Interviewer: The target is a putative transcriptional regulator from Waddlia chondrophila: MTLKKKKDPILVDFAAKVRNMRHSIPLTQEQLAERAGFHVNYIGGIERAERNPSLTSLCSLSKALGCPLKELLPKI

The starting antibody Fv, numbered sequentially along its heavy (H:) and light (L:) chains, is: VH: EVQLLESGGGLVQPGGSLRLSCAASGFTFSKHRMSWVRQAPGKGLEWVSAIWPGSDSTYYADSVKGRFTISRDNSKNTLYLQMNSLRAEDTAVYYCAKSARYGFRFDFWGQGTLVTVSS VL: DIQMTQSPSSLSASVGDRVTITCRASQSILKMLNWYQQKPGKAPKLLIYAASRLQSGVPSRFSGSGSGTDFTLTISSLQPEDFATYYCQQFESFPWTFGQGTKVEIK

The predicted pose of the binder on its target:
């Protein structure tokens, strides 16, 4: 039994938006990683809602997708 | 059925101002990026400006930066373009264009409104 | 800015011909390219997006291919209603830019 099973809803929502934007452009995870300056495994983790990216990582991802960061984030 | 209806075009002198409107229907306006694209008579297409659903994420072509302001009223399903300090080279048909919800394609266009800048 | 150059600027072809239009980007845009059709006096219409994806409602005689800098729009069997000007458009970076257009005349 793992200690934690439930993913944070904020990360799930963010992951879905990143994946939808990436597919629609289109970019592979490898291409997105290259554009954002990340390893592809990091993009994979983000899209599975397994990673909580730092502010600087969010900015790099926003730039790589051509999508303003506030449009990727959940509405408050 | 998606519809985009531009209005507000006309004849104006250099240095003048106009405000274009685009009334939208048949889709959830508040979830889509909107753009203005113009076409000078006998010429090709030129992207002018874009606005994201959040209303404060805006982008402009260099040729209009500082003179044109794109805005939207999501409660009225209306896109606007405030055009100030107009020049002869701004003479064009101005199209309202809708992007798909995700991605960067203009999947629907209005019929356009003509702006003529002439002394 | 990314410049988009179309070839040819115009062409004439017969009904039933295979027509090919090319678009070259000044730098790699991966597959971030759309194709639009515009008939005289009308608004543009999206044909192909993301280099090769056919827009809903567009006849299957239209197809797109390419990646990087070189892109092609193909009309497999030209029809009389395909008389129009065709534009490519990149969306890799702002400002989004169009090619100068290719006018296709029937006959």
């Amino acid at each position: 039994m793992t200690l934690k099973k439930k993913k944070d809803p904020i990360l799930v929502d963010f992951a879905a938006k990143v994946r939808n934007m990436r597919h629609s452009i289109p970019l592979t995870q490898e291409q997105l990683a290259e554009r954002a300056g990340f390893h592809v495994n990091y993009i994979g983790g983000i899209e599975r809602a397994e990673r909580n990216p730092s502010l600087t990582s969010l900015c790099s991802l926003s730039k790589a997708l051509g999508c303003p960061l506030k449009e990727l984030l959940p509405k408050i | 059925e998606v519809q985009l209806l531009e209005s507000g075009g006309g004849l104006v002198q250099p240095g003048g101002s106009l405000r274009l409107s685009c009334a939208a229907s048949g889709f959830t306006f508040s979830k889509h990026r909107m753009s203005w694209v113009r076409q000078a008579p006998g010429k090709g297409l030129e992207w002018v400006s874009a606005i994201w659903p959040g209303s404060d994420s805006t982008y402009y072509a260099d040729s209009v930066k500082g003179r044109f302001t794109i805005s939207r009223d999501n409660s009225k399903n209306t896109l606007y373009l405030q055009m100030n300090s107009l020049r002869a080279e701004d003479t064009a048909v101005y199209y309202c264009a809708k992007s798909a919800r995700y991605g960067f394609r203009f999947d629907f266009w209005g019929q356009g409104t003509l702006v003529t800048v002439s002394s | 800015d990314i410049q988009m150059t179309q070839s040819p600027s115009s062409l004439s072809a017969s009904v039933g011909d295979r027509v090919t239009i090319t678009c070259r980007a000044s730098q790699s845009i991966l597959k971030m390219l759309n194709w639009y059709q515009q008939k005289p006096g009308k608004a543009p219409k999206l044909l192909i997006y993301a280099a090769s994806r056919l827009q809903s409602g567009v006849p299957s005689r239209f197809s797109g291919s390419g990646s990087g800098t070189d892109f092609t729009l193909t009309i497999s069997s030209l029809q009389p209603e395909d008389f129009a000007t065709y534009y490519c458009q990149q969306f890799e970076s702002f400002p989004w830019t169009f090619g100068q257009g290719t006018k296709v005349e029937i006959k």

Designer: Every structure and outcome here is a computed prediction, untested by experiment.

Interviewer: In the first round, is the predicted effect of H:P53Y/L:K31Y on affinity positive, negative, or null?

Designer: Strongly negative. In the parent sequence, H:P53 only grazes target E71, and L:K31 grazes target I25 and P26. The variant has no reliable placement on the target. Two bulky rings may be hard to accommodate, but I can't separate their effects.

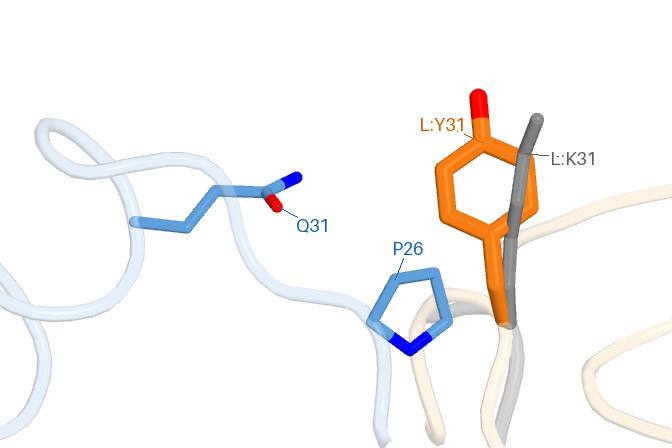
L:K31Y near target P26 and Q31, overlaid on the parent's pose, with the old side chain gray, the new one orange and target residues blue. Throughout, dashed lines are the polar contacts of just the one model drawn; the description keeps to bonds found in a majority of the models.

Interviewer: How does H:F104M/L:L30I affect predicted binding strength?

Designer: It falls sharply. H:F104, in CDR-H3, rests against target M21 and I25, while L:L30 lightly brushes L27, Q31 and R35. Both replacements stay hydrophobic, yet no dependable pose emerges, which suggests that shape matters as well as greasiness.

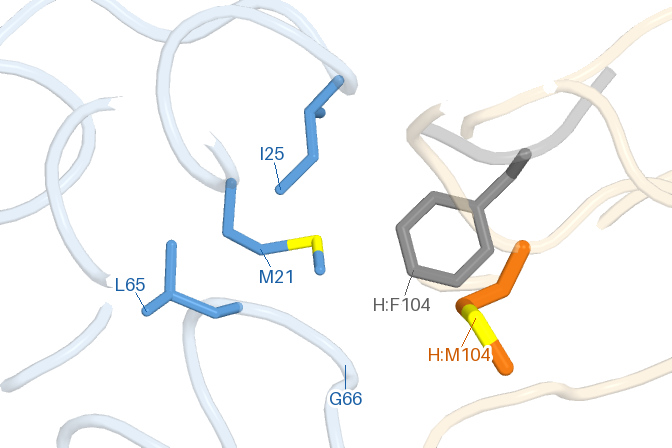
H:F104M with target M21, I25, L65 and G66.

Interviewer: Would H:G54Y/L:M32V be a predicted gain or loss for binding?

Designer: A large loss. The backbone of H:G54 hydrogen bonds to target E71, and L:M32 lies against I25 and L27. The variant's placement is uncertain. Tyrosine could strain a turn that suits glycine, and valine may lack methionine's reach.

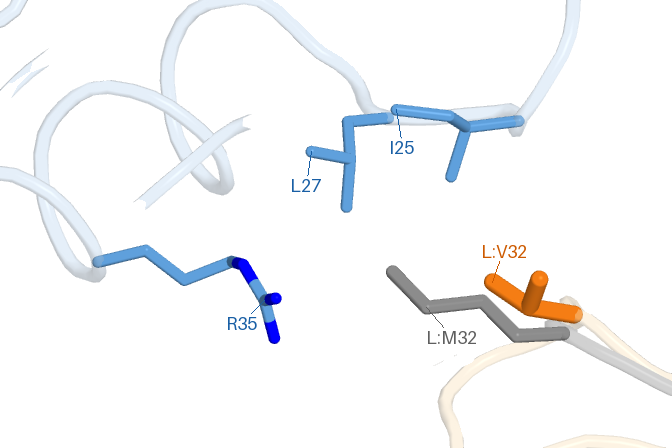
L:M32V overlaid on the parent's pose, with target I25, L27 and R35.

Interviewer: Is the expected effect of L:L30G/L:F91D positive or negative?

Designer: Very negative. L:F91, in CDR-L3, covers target I25, and aspartate would put a charge beside that hydrophobic side chain. Glycine also removes the light touch of L:L30. Either could explain why the complex can't be modelled convincingly.

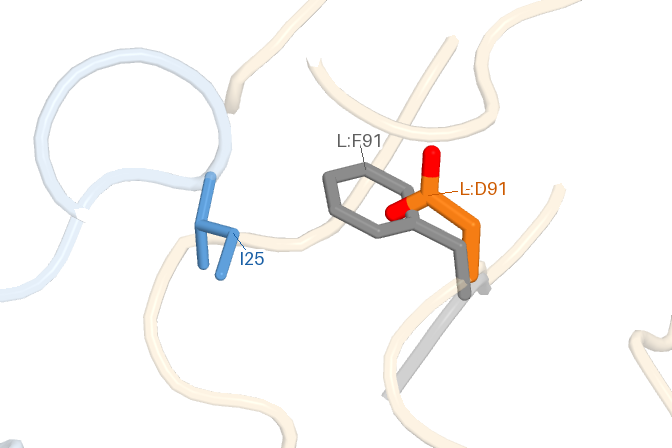
L:F91D overlaid on the parent's pose, with target I25.

Interviewer: What does H:D56W/H:G103D do to computed binding strength?

Designer: It drops steeply, leaving no trustworthy pose. H:D56 forms a salt bridge with target K70, which tryptophan cannot make. H:G103 sits just off M21 and S24, where aspartate may not fit. The starting design remains the parent sequence.

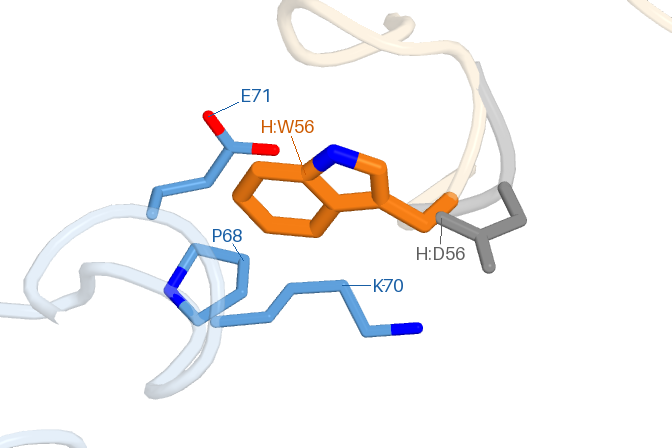
H:D56W overlaid on the parent's pose, with target P68, K70 and E71.

Interviewer: Is H:F104H/L:E92Y a gain or a loss in the predictions?

Designer: A gain, so it becomes the parent sequence. H:H104 keeps phenylalanine's contact with target I25, trades M21 for G66, and hydrogen bonds to the backbone of target L65. A ring with polar nitrogens plausibly suits a spot where a hydrophobic side chain adjoins exposed backbone.

L:Y92 gives up glutamate's salt bridge with target R35, instead resting against that arginine and hydrogen bonding to it through backbone. Elsewhere, H:S57 gains a hydrogen bond to E71, though H:D56 moves near that like charge, L:M32 loses I25 and L27, and H:W52 loses C67. The credit belongs to the pair.

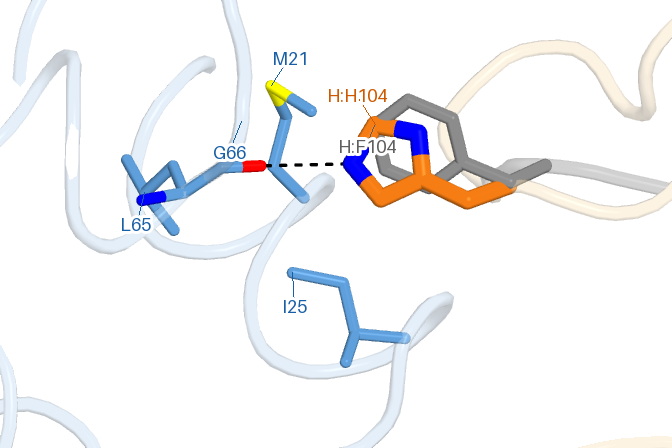
H:F104H with target M21, I25, L65 and G66.

Interviewer: On that parent, is L:L30Q/L:F91W positive or negative for predicted affinity?

Designer: Heavily negative. L:L30 now leans on target R35, while L:F91 only skims I25. The variant finds no convincing pose. Glutamine may lose leucine's nonpolar contact, or tryptophan may be too large for its site.

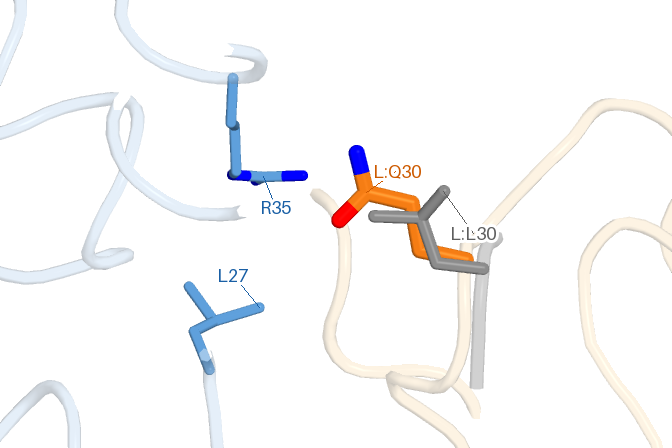
L:L30Q with target L27 and R35.

Interviewer: What is the modelled impact of L:L30W/L:R53L on binding strength?

Designer: It increases, and both replacements carry forward. Where leucine reaches only target R35, L:W30 spreads across L27, Q31, E34 and R35. Its broad ring probably covers the nonpolar stems of the three polar helix residues. L:L53 keeps arginine's contact with P26, a natural partner for leucine. L:M32 also regains L27, and L:F94 meets G66. Tryptophan makes the more visible change, but this round doesn't isolate it.

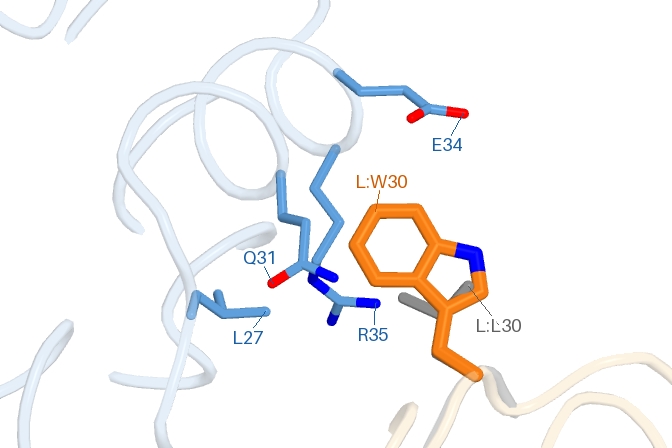
L:L30W with target L27, Q31, E34 and R35.

Interviewer: Would H:G54N/H:S55L be expected to gain or lose binding?

Designer: It loses. H:N54 keeps the backbone hydrogen bond to target E71, so its side chain adds nothing evident. H:S55 just reaches E71, whereas leucine holds no steady contact, and L:F94 loses G66. Small residues may suit this CDR-H2 turn better.

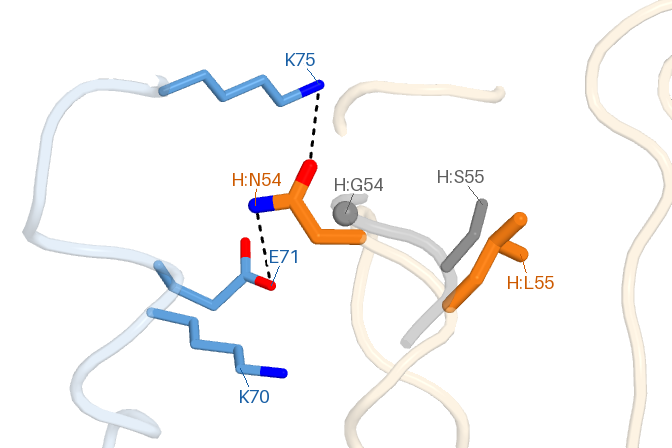
H:G54N/H:S55L with target K70, E71 and K75.

Interviewer: Which way does H:W52Y/H:D56E move predicted affinity?

Designer: Far downward. H:Y52 retains tryptophan's contacts with target P68 and E71, adding C67 and a hydrogen bond to the G66 backbone. H:E56 keeps its charge but loses the K70 salt bridge and hardly reaches E71. H:S55 picks up K70 and E71, while H:S57 loses E71 and L:F94 loses G66. These mixed changes don't explain so large a fall.

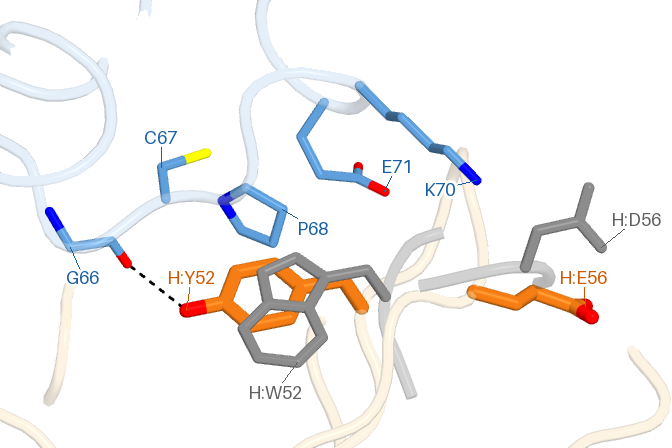
H:W52Y/H:D56E with target G66, C67, P68, K70 and E71.

Interviewer: How does computed binding strength respond to H:W52R/H:P53Y?

Designer: It decreases greatly, with no credible pose. Arginine might seem a partner for target E71, but it lacks the broad ring that H:W52 sets against P68. Replacing H:P53, which only brushes E71, may also loosen the loop.

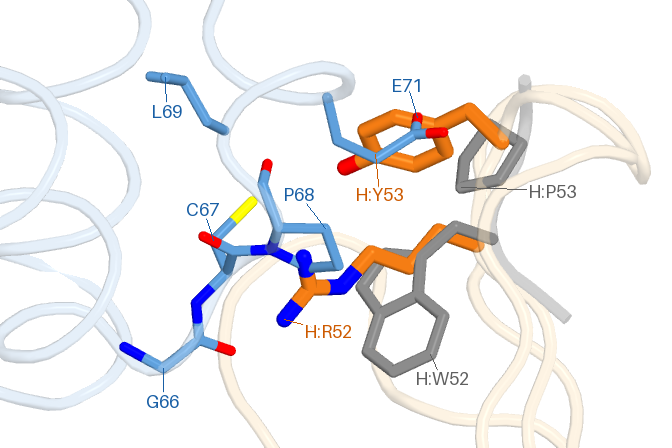
H:W52R/H:P53Y overlaid on the parent's pose, with target G66, C67, P68, L69 and E71.

Interviewer: Is H:D56N/L:Y92R a predicted gain or loss?

Designer: A heavy loss, and the placement is unresolved. Asparagine removes the charge that pairs H:D56 with target K70. Arginine replaces the tyrosine resting on target R35, bringing two positive charges together. Repulsion is plausible, though unproven.

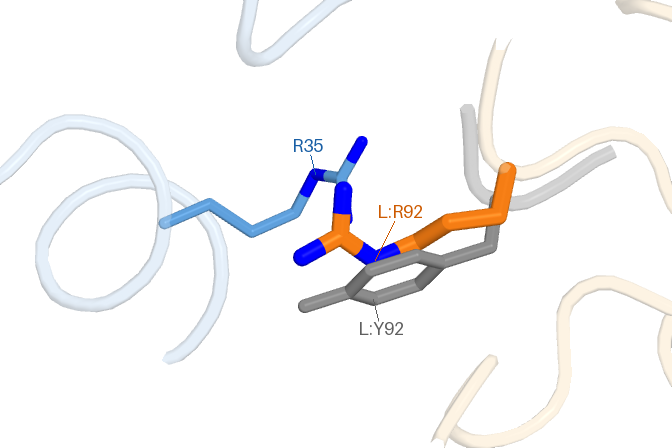
L:Y92R overlaid on the parent's pose, with target R35.

Interviewer: Is the modelled effect of H:W52L/L:M32F positive or negative?

Designer: Strongly negative, again without a reliable pose. Leucine offers target P68 and E71 less surface than tryptophan. L:M32 lies against L27 and R35, where a rigid phenyl ring may fit less readily than a flexible chain.

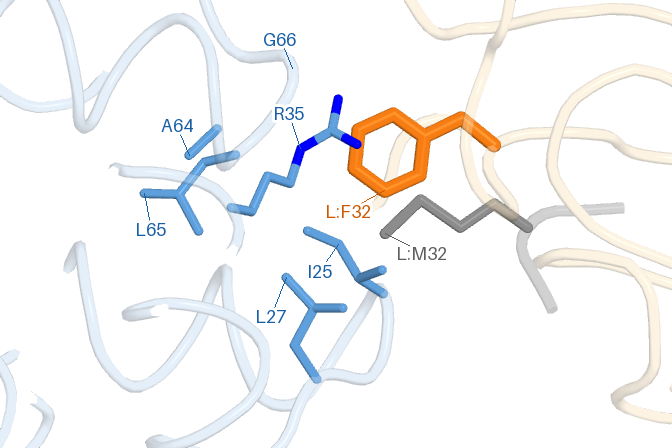
L:M32F with target I25, L27, R35, A64, L65 and G66.

Interviewer: What happens to predicted binding strength with H:D56Y/L:Y92E?

Designer: It increases, giving a new parent sequence. L:E92 restores the original salt bridge with target R35. H:Y56 abandons the one with K70 and only grazes E71, but its neighbors engage: H:P53 meets E71, and H:S55 contacts K70 and gains a backbone hydrogen bond to E71. Meanwhile H:S57 loses E71 and L:W30 loses L27.

So the K70 salt bridge is dispensable here. A similar H:S55 shift accompanies the unfavorable H:W52Y/H:D56E, so that shift alone is unlikely to explain the gain. The restored R35 pairing may contribute.

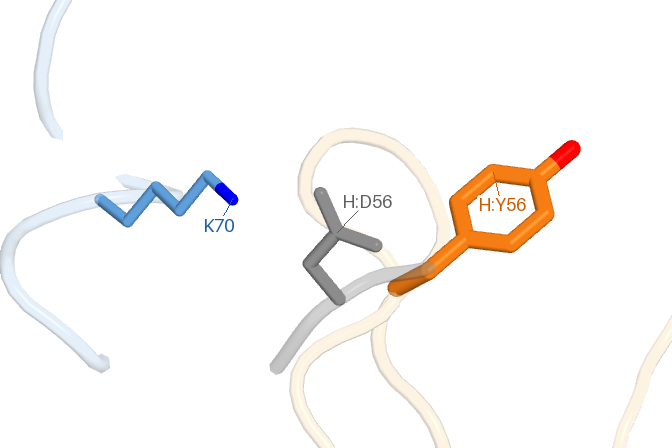
H:D56Y with target K70.

Interviewer: Would H:R105Y/L:W30L be a gain or a loss for expected binding?

Designer: A large loss. H:R105 hydrogen bonds to the backbone of target S24, which tyrosine scarcely reaches. H:R101 and H:G103 also lose their hydrogen bonds to S24, and L:K31 loses its bond to the P26 backbone. L:L30 keeps R35 but gives up tryptophan's Q31 and E34. Both the polar network and the packing shrink, and either could drive the fall.

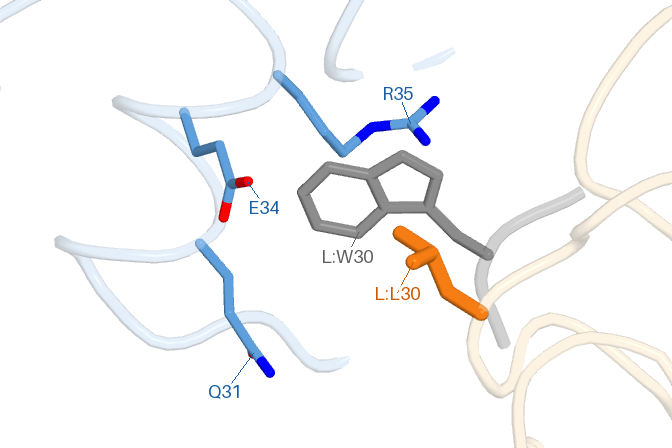
L:W30L with target Q31, E34 and R35.

Interviewer: Which design comes out best overall?

Designer: The parent sequence from round fourteen, carrying H:D56Y/H:F104H/L:L30W/L:R53L, with L:E92 back as it began. It is predicted to bind far better than the start, with a confidently modelled interface: VH: EVQLLESGGGLVQPGGSLRLSCAASGFTFSKHRMSWVRQAPGKGLEWVSAIWPGSYSTYYADSVKGRFTISRDNSKNTLYLQMNSLRAEDTAVYYCAKSARYGHRFDFWGQGTLVTVSS VL: DIQMTQSPSSLSASVGDRVTITCRASQSIWKMLNWYQQKPGKAPKLLIYAASLLQSGVPSRFSGSGSGTDFTLTISSLQPEDFATYYCQQFESFPWTFGQGTKVEIK

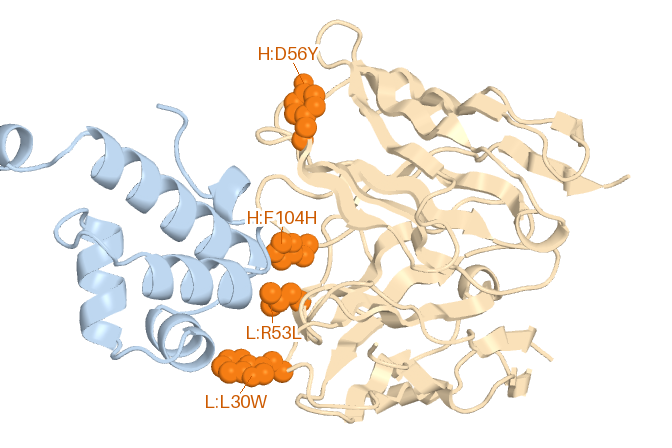
The final complex, target pale blue and binder pale orange, with side chains that differ from the start as orange spheres.

Interviewer: What does this target want from a binder?

Designer: The predictions favor three patches. At the center, CDR-H3 sets H:Y102 against target N20 and M21, with the polar ring of H:H104 beside I25 and the L65 backbone. H:R105 and the backbones of H:R101 and H:G103 hydrogen bond to S24.

Around target P68 and E71, they favor aromatic cover from H:W52 and H:Y59, with the compact H:P53, H:G54 and H:S55 turn presenting hydrogen bonds to E71. Tyrosine can replace the acid at H:56.

On the light chain, they favor broad L:W30 across target Q31, E34 and R35, flexible L:M32 against I25 and L27, L:L53 on P26, and acidic L:E92 facing R35.

They disfavor designs that replace H:W52, L:M32 or L:F91, enlarge that heavy-chain turn, disrupt the S24 hydrogen bonds, or bring a positive charge to R35. Every round changes two residues, so these preferences for single positions remain inferences.